Designing a nanobody against ribosomal protein L7Ae

The target is ribosomal protein L7Ae from Bacillaceae: MLTRGKVNGSTKKLTQMQLTCIWVSDNIIKVLPFILVTLEDMKMSYEKVAQAKSDIIIGTKQTLKAMKNGEVDEVITADDADQSMTFKVADMARQLNIPHTRVASMKELGNACGIDVGAATVAIKQ

The starting nanobody, numbered sequentially along its chain: QVQLQESGGGLVQAGGSLRLSCAVSGISSYAAIMYWYRQAPGKQRELVAIIAFFDKTAYADSAKGRFTISRDNTKNTVYLQMDNLKPEDTAVYYCNALRDLEQYWGQGTQVTVSS

Modelled complex:
Amino acid sequence: MLTRGKVNGSTKKLTQMQLTCIWVSDNIIKVLPFILVTLEDMKMSYEKVAQAKSDIIIGTKQTLKAMKNGEVDEVITADDADQSMTFKVADMARQLNIPHTRVASMKELGNACGIDVGAATVAIKQ
Amino acid sequence: QVQLQESGGGLVQAGGSLRLSCAVSGISSYAAIMYWYRQAPGKQRELVAIIAFFDKTAYADSAKGRFTISRDNTKNTVYLQMDNLKPEDTAVYYCNALRDLEQYWGQGTQVTVSS
Repeated sequence: MLTRGKVNGSTKKLTQMQLTCIWVSDNIIKVLPFILVTLEDMKMSYEKVAQAKSDIIIGTKQTLKAMKNGEVDEVITADDADQSMTFKVADMARQLNIPHTRVASMKELGNACGIDVGAATVAIKQ
Repeated sequence: QVQLQESGGGLVQAGGSLRLSCAVSGISSYAAIMYWYRQAPGKQRELVAIIAFFDKTAYADSAKGRFTISRDNTKNTVYLQMDNLKPEDTAVYYCNALRDLEQYWGQGTQVTVSS
């Protein structure tokens, strides 16, 4: 038997659900279903962008223009982007009844678009 | 490389306030579930607060009504505002990020509340 160094307080193999359930109060338990559903919804949104390929528009200014022209089926914005810019997209989408999906990460959204930089705003064309 | 660095701990009198900061690098704090934990001497580490996607928050009963977790996307920093501090809040406070089933921990910051 090998003597093993101890790693206190860290269990890297705990699942997201196990970690939450072991240490939550009643108030924290309310967040768990939201976390799990939200992670899956974001994964599907990134995959949808990746599958759209040439049918996407990248960038806030170009997305706003395309929305005005009626060319957009759906807009996606990243929550870690500059909110002054993404608010404009969200507001226009609401006015035009265009579905608006939020994701958490500019980096992941950019990756879904196949670019080396983050994306604040992506539109899927009609 | 993901790094979490806590700051803002110190000595404060009972009834006082402190604001802890957790500077995040290598990932976006919005792309992870962010936690504050604490560990008092001789006790197990306990969860204090969670901030999840889209700023959904939750608190342990001991923190509810006194502590507020928040974050600032321009600084990639997570905060714990602690008000009406009590001696039993004395602990090392840790920032934790959970992303893609991997956890990242900061080194901790000492909070000491004197009577």

All structures and binding outcomes here are computer predictions, not measurements.

Does changing isoleucine 50 to serine, in CDR2 where it rests against the target's Ile28, improve the modelled fit? No, predicted binding worsens. The variant has no reliable placement on the target, probably because a small polar side chain cannot cover a nonpolar neighbor as isoleucine does.

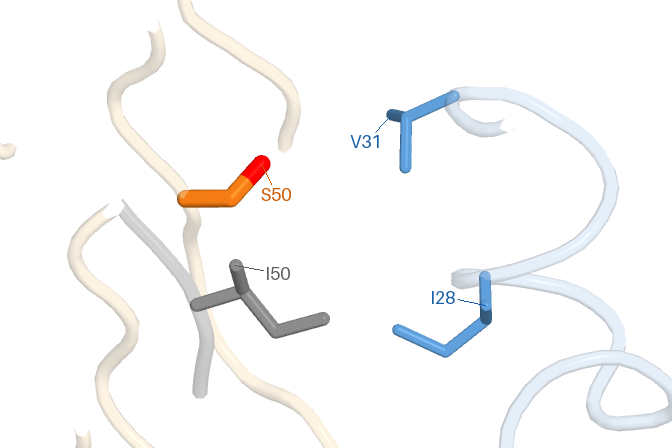
Isoleucine 50 (gray, the old side chain) to serine (orange, the new one), with target residues Ile28 and Val31 (blue). These views use one predicted model apiece and draw its polar contacts as dashes; the description keeps to bonds found in a majority of the models.

Does changing tyrosine 30 to valine and leucine 98 to valine compromise predicted binding? Tyr30 in CDR1 lies against the target's Asp79 and Asp80, and Leu98 in CDR3 against its Leu19. No, the prediction improves, and this variant becomes the current lead. Val30 keeps both aspartate contacts, while Val98 has no consistent partner. The nanobody shifts, settling Ser28 against the target's Asp80 and Ala31 against its Ala104, while Asn73 loses a hydrogen bond to the backbone of target Ala81. Less bulk may let CDR1 sit closer, but neither replacement can take the credit alone.

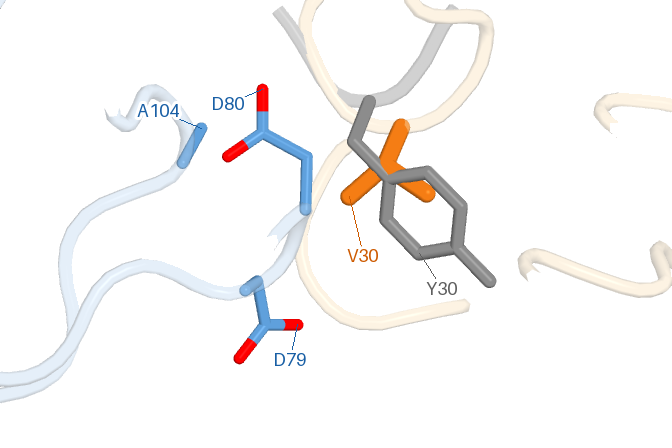
Tyrosine 30 to valine, with target residues Asp79, Asp80 and Ala104.

Is phenylalanine 53 to leucine worth synthesizing for tighter binding? This CDR2 ring contacts the target's Thr38, Leu39, Met42 and Ala104. No, it is predicted to bind far worse. The model finds no dependable arrangement for the complex. Leucine is also hydrophobic, so the patch seems to need the ring's size and flat shape.

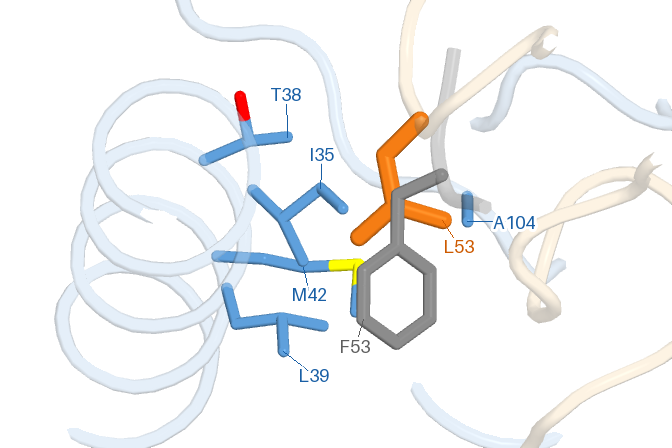
Phenylalanine 53 to leucine, with target residues Ile35, Thr38, Leu39, Met42 and Ala104.

Does a variant with isoleucine 33 to tyrosine and alanine 52 to isoleucine bind less well in the model? Both original residues, in CDR1 and CDR2 respectively, touch the target's Ile35. Yes, predicted binding is much weaker. No convincing pose emerges. Enlarging two side chains around one target residue probably crowds it, though either change could be responsible.

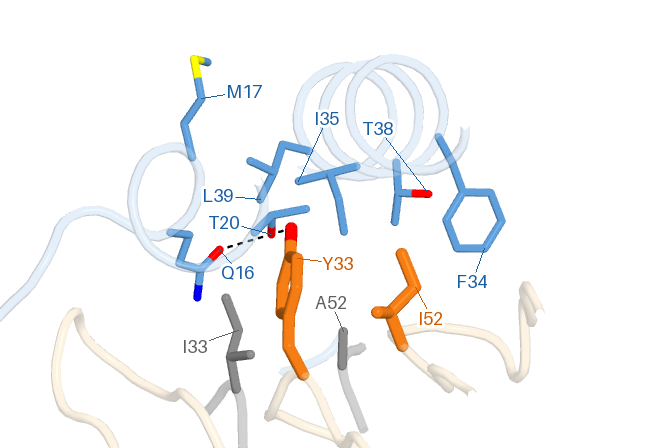
Isoleucine 33 to tyrosine and alanine 52 to isoleucine, with target residues Gln16, Met17, Thr20, Phe34, Ile35, Thr38 and Leu39.

Does tyrosine 59 to phenylalanine improve complementarity, given that this CDR2 residue hydrogen bonds through its backbone to the target's Ser25? No, predicted binding is about the same, so the current lead stays. Phe59 only grazes the target's Ser25, Asn27 and Ile28. Neither the hydroxyl nor that particular bond appears essential.

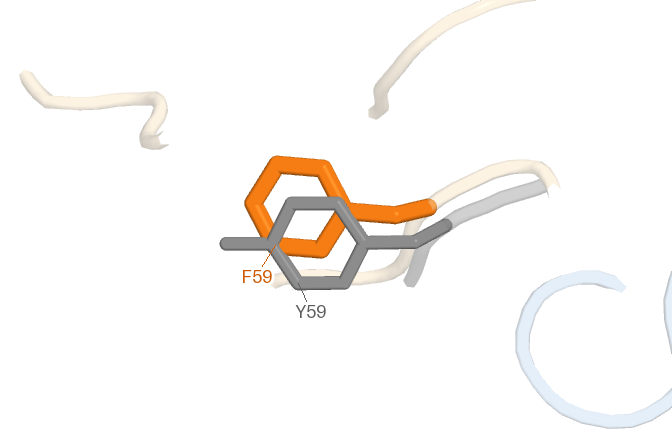
Tyrosine 59 to phenylalanine, with no target residue near enough to draw.

Does isoleucine 33 to arginine, at the CDR1 contact with the target's Ile35, compromise binding? Yes, the model predicts a large loss. It cannot place this variant with any certainty. A long, charged side chain is probably hard to bury against a nonpolar helix surface.

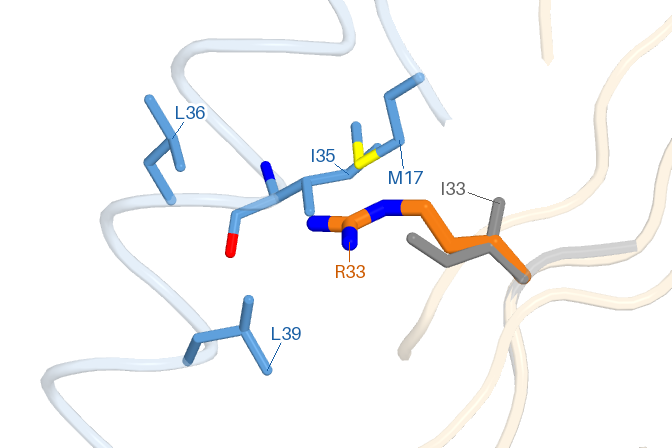
Isoleucine 33 to arginine, with the variant laid onto the earlier design's pose beside target residues Met17, Ile35, Leu36 and Leu39.

Is aspartate 100 to glycine worth making, when this CDR3 residue has no lasting contact with the target? Probably not, since predicted binding looks unchanged. Glycine finds no partner either, although the pose moves and the nanobody's Ala31 reaches target Ser105. The aspartate side chain seems to contribute little.

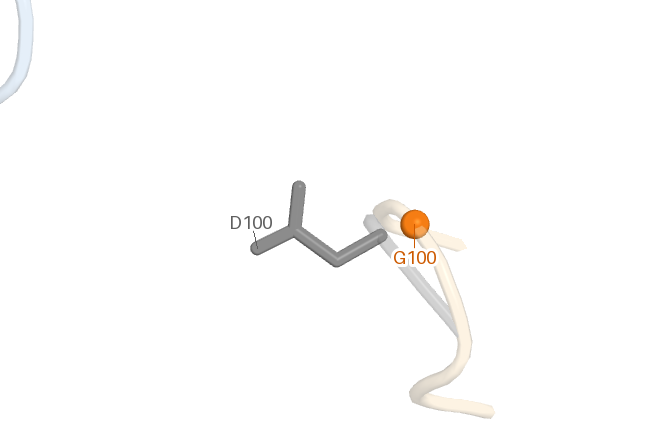
Aspartate 100 to glycine, with the old binder laid onto the new pose and no target residue near enough to draw.

Does a CDR3 variant with valine 98 to leucine and glutamine 103 to glutamate bind less well than the current lead? Val98 has no regular partner, and Gln103 just brushes the target's Gln16. Yes, it is predicted to bind far less well. Its position on the target becomes uncertain. The starting design held a pose with Leu98, which casts suspicion on the new negative charge, but the two effects cannot be separated.

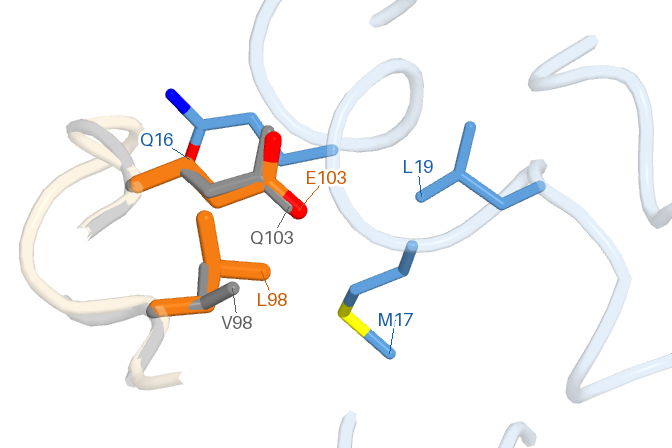
Glutamine 103 to glutamate and valine 98 to leucine, with the variant laid onto the earlier design's pose beside target residues Gln16, Met17 and Leu19.

Do isoleucine 50 to glycine and phenylalanine 53 to leucine together improve the fit? In CDR2, Ile50 covers the target's Ile28, and Phe53 its Thr38, Leu39, Met42 and Ala104. No, computed binding worsens sharply. No trustworthy complex results. Leu53 alone already did such damage, so the effect of glycine cannot be judged.

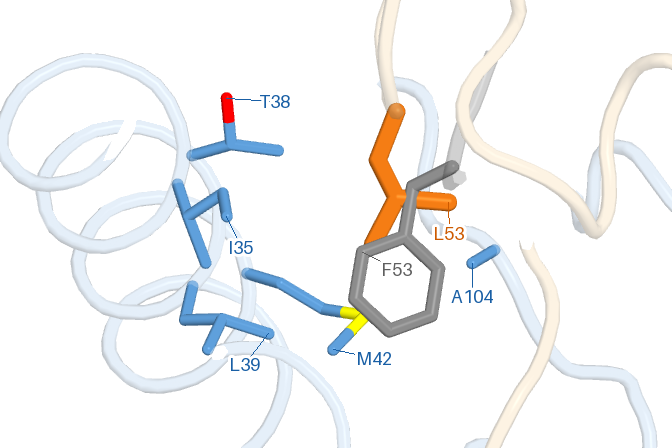
Phenylalanine 53 to leucine, with target residues Ile35, Thr38, Leu39, Met42 and Ala104.

Does leucine 101 to isoleucine compromise binding, where CDR3 lightly touches the target's Lys12 and Lys13? No, its prediction roughly matches the current lead, which is retained. Ile101 leans on the target's Lys13 and forms a backbone-to-backbone hydrogen bond with its Leu14. These added contacts bring no clear predicted gain, perhaps because this edge of the interface is loosely held.

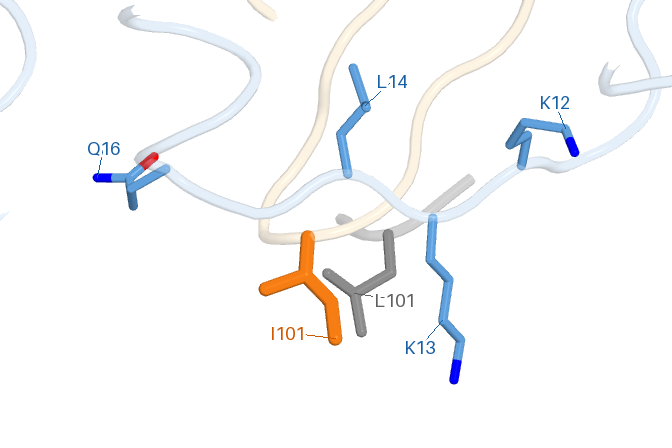
Leucine 101 to isoleucine, with target residues Lys12, Lys13, Leu14 and Gln16.

Is valine 30 to leucine, at the CDR1 contact with the target's Asp79 and Asp80, worth synthesizing? No, it is expected to bind worse. Leu30 still meets both aspartates, but the nanobody moves and its Ala31 leaves target Ala104. The longer side chain may push the loop away, consistent with the earlier gain when valine replaced tyrosine as one of two changes.

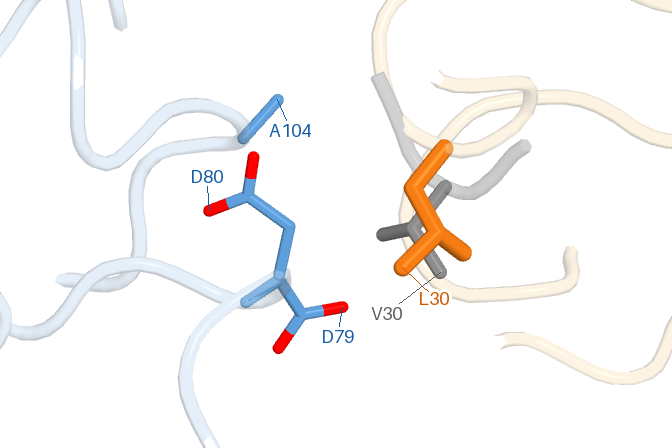
Valine 30 to leucine, with target residues Asp79, Asp80 and Ala104.

Does the phenylalanine 54 to tyrosine variant bind less well? This CDR2 ring sits among the target's Thr38, Asp79, Arg102 and Val103. Yes, predicted binding drops steeply. The model no longer settles on a pose. Only a hydroxyl has been added, which suggests that the ring's tip lacks room or a well-placed hydrogen-bonding partner, despite the polar residues nearby.

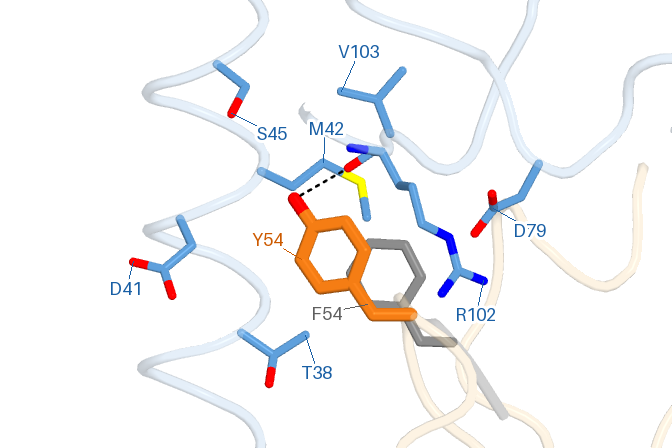
Phenylalanine 54 to tyrosine, with target residues Thr38, Asp41, Met42, Ser45, Asp79, Arg102 and Val103.

Does alanine 31 to asparagine improve complementarity where CDR1 meets the target's Ala104? No, modelled binding worsens. Asn31 touches the target's Asp80 and hydrogen bonds to the backbone of its Ala104. As the pose shifts, the nanobody's Tyr37 and Phe54 gain contacts with target Trp23 and Met42 respectively, but its Ser28 and Ala58 lose packing against target Asp80 and Ile28. The new bond apparently fails to repay the cost of accommodating a larger polar group.

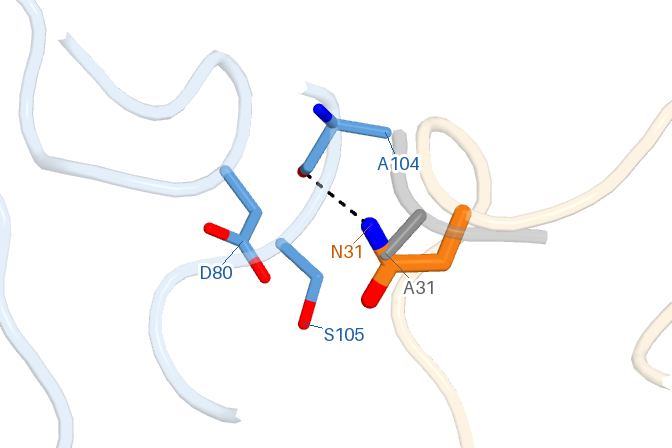
Alanine 31 to asparagine, with target residues Asp80, Ala104 and Ser105.

Does isoleucine 33 to valine, trimming the CDR1 side chain against the target's Ile35, compromise binding? No, it is a predicted improvement and becomes the current lead. Val33 keeps that contact. The nanobody repositions, bringing Asp61 against target Ser25, while Ser28 loses packing against target Asp80, and Ala31 and Phe53 leave target Ala104. This exchange does not itself explain the gain. Taken with the arginine variant and the paired tyrosine variant, it suggests a tight space suited to a compact nonpolar residue.

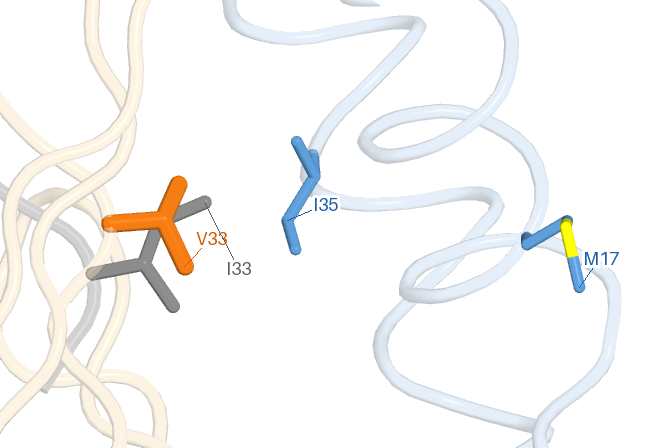
Isoleucine 33 to valine, with target residues Met17 and Ile35.

Is a variant with phenylalanine 53 to leucine and valine 98 to serine worth making? Phe53 in CDR2 now contacts the target's Thr38, Leu39 and Met42, while Val98 in CDR3 skims its Gln18. No, it is predicted to bind much worse. As with the other Leu53 variants, no reliable pose is found. Losing the ring is probably explanation enough, leaving the serine's effect unknown.

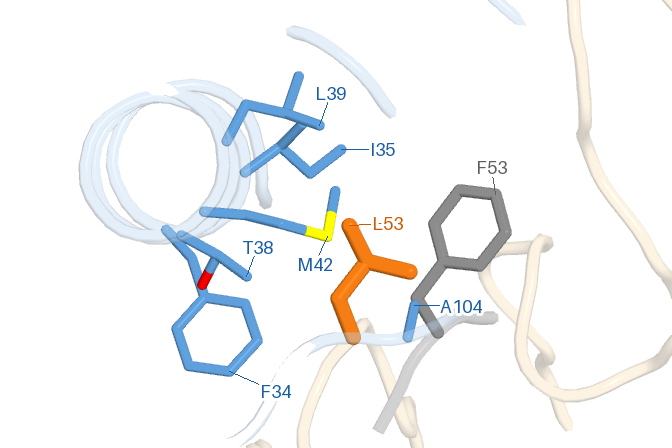
Phenylalanine 53 to leucine, with target residues Phe34, Ile35, Thr38, Leu39, Met42 and Ala104.

Does the arginine 99 to serine variant bind less well? This CDR3 arginine formed a salt bridge with the target's Glu108 in the starting design, but has no stable partner in the current lead. No, it is predicted to bind far better, and it takes over as the current lead. Ser99 makes no steady contact either. The pose shifts so that the nanobody's Ser28, Val30 and Ala31 rest against target Asp80, Asp79 and Ala104 respectively, while its Asp61 leaves target Ser25. Removing a bulky, unpaired charge may let CDR1 seat better, an indirect benefit.

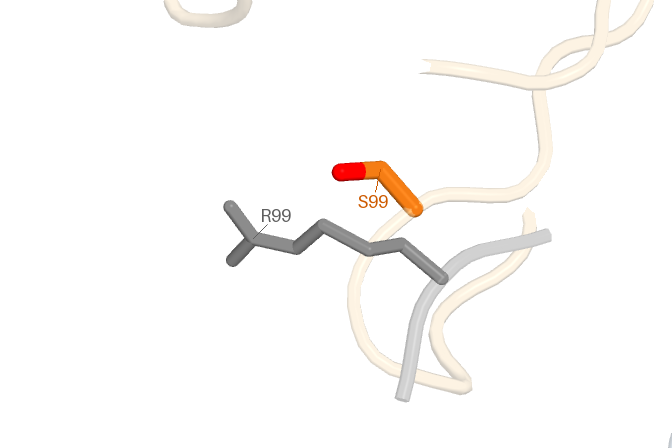
Arginine 99 to serine, with no target residue near enough to draw.

Does tyrosine 59 to phenylalanine improve the fit now that this CDR2 residue's backbone hydrogen bonds to the target's Asn27? No, predicted binding is essentially unchanged, and tyrosine stays. Phe59 makes backbone hydrogen bonds to the target's Ser25 and Asn27, and the nanobody's Lys56 gains contact with target Val31. Either ring supplies the same backbone, so the hydroxyl again looks dispensable.

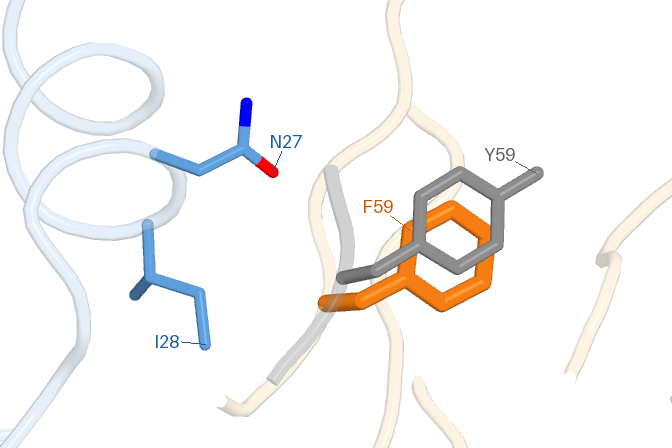
Tyrosine 59 to phenylalanine, with target residues Asn27 and Ile28.

Do serine 28 to tryptophan and tyrosine 104 to aspartate compromise binding? Ser28 in CDR1 touches and hydrogen bonds to the target's Asp80, while the nanobody's Tyr104 in CDR3 has no consistent contact. Yes, the predicted loss is large. Neither new residue holds on to the target. In the shifted pose, the nanobody's Val30 leaves target Asp79 and Asp80, and its Ala31 moves from target Ala104 to Asp80. Framework residues Arg45 and Leu47 form backbone-to-backbone hydrogen bonds with target Trp23. Tryptophan may dislodge CDR1, but the added aspartate could also be responsible.

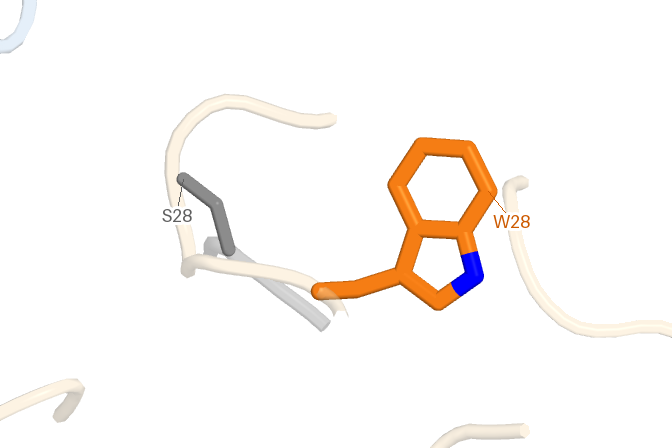
Serine 28 to tryptophan, with the old binder laid onto the new pose and no target residue near enough to draw.

The best design overall carries Val30, Val33, Val98 and Ser99, and is predicted to bind far better than the start, with a confidently modelled interface: QVQLQESGGGLVQAGGSLRLSCAVSGISSVAAVMYWYRQAPGKQRELVAIIAFFDKTAYADSAKGRFTISRDNTKNTVYLQMDNLKPEDTAVYYCNAVSDLEQYWGQGTQVTVSS

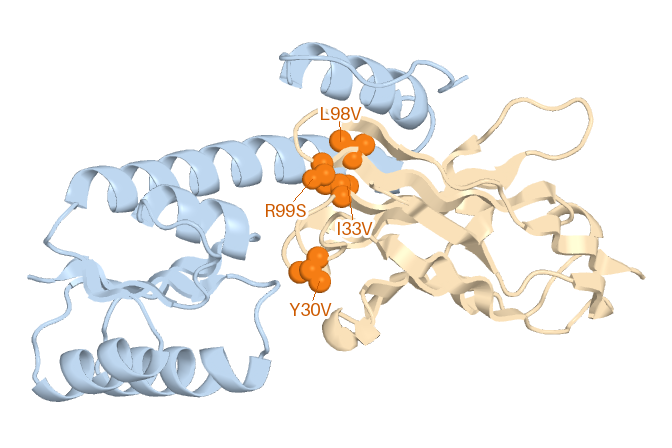
The whole final complex, with the target pale blue, the binder pale orange and side chains that differ from the start as orange spheres.

For this target, the predictions favor a hydrophobic center built on CDR2. Keep the nanobody's Phe53 against target Thr38, Leu39, Met42 and Ala104, and its Phe54 among target Thr38, Asp79, Arg102 and Val103. Avoid leucine at the first and tyrosine at the second. Around the target's Ile35, compact nonpolar residues are favored, namely Val33 and Ala52, and Ile50 is preferred to serine.

The predictions also favor small side chains in CDR1: Ser28 to hydrogen bond with target Asp80, Val30 against target Asp79 and Asp80, and Ala31 against target Ala104 and Ser105. Enlarging these, or putting arginine at binder position 33, is disfavored. In CDR3, serine is much preferred to an unpaired arginine at 99. Both variants adding an acidic residue to that loop fared badly, though each carried another replacement. Binder positions 59, 100 and 101 tolerate the changes tried, and extra contacts alone are no guarantee of better predicted binding.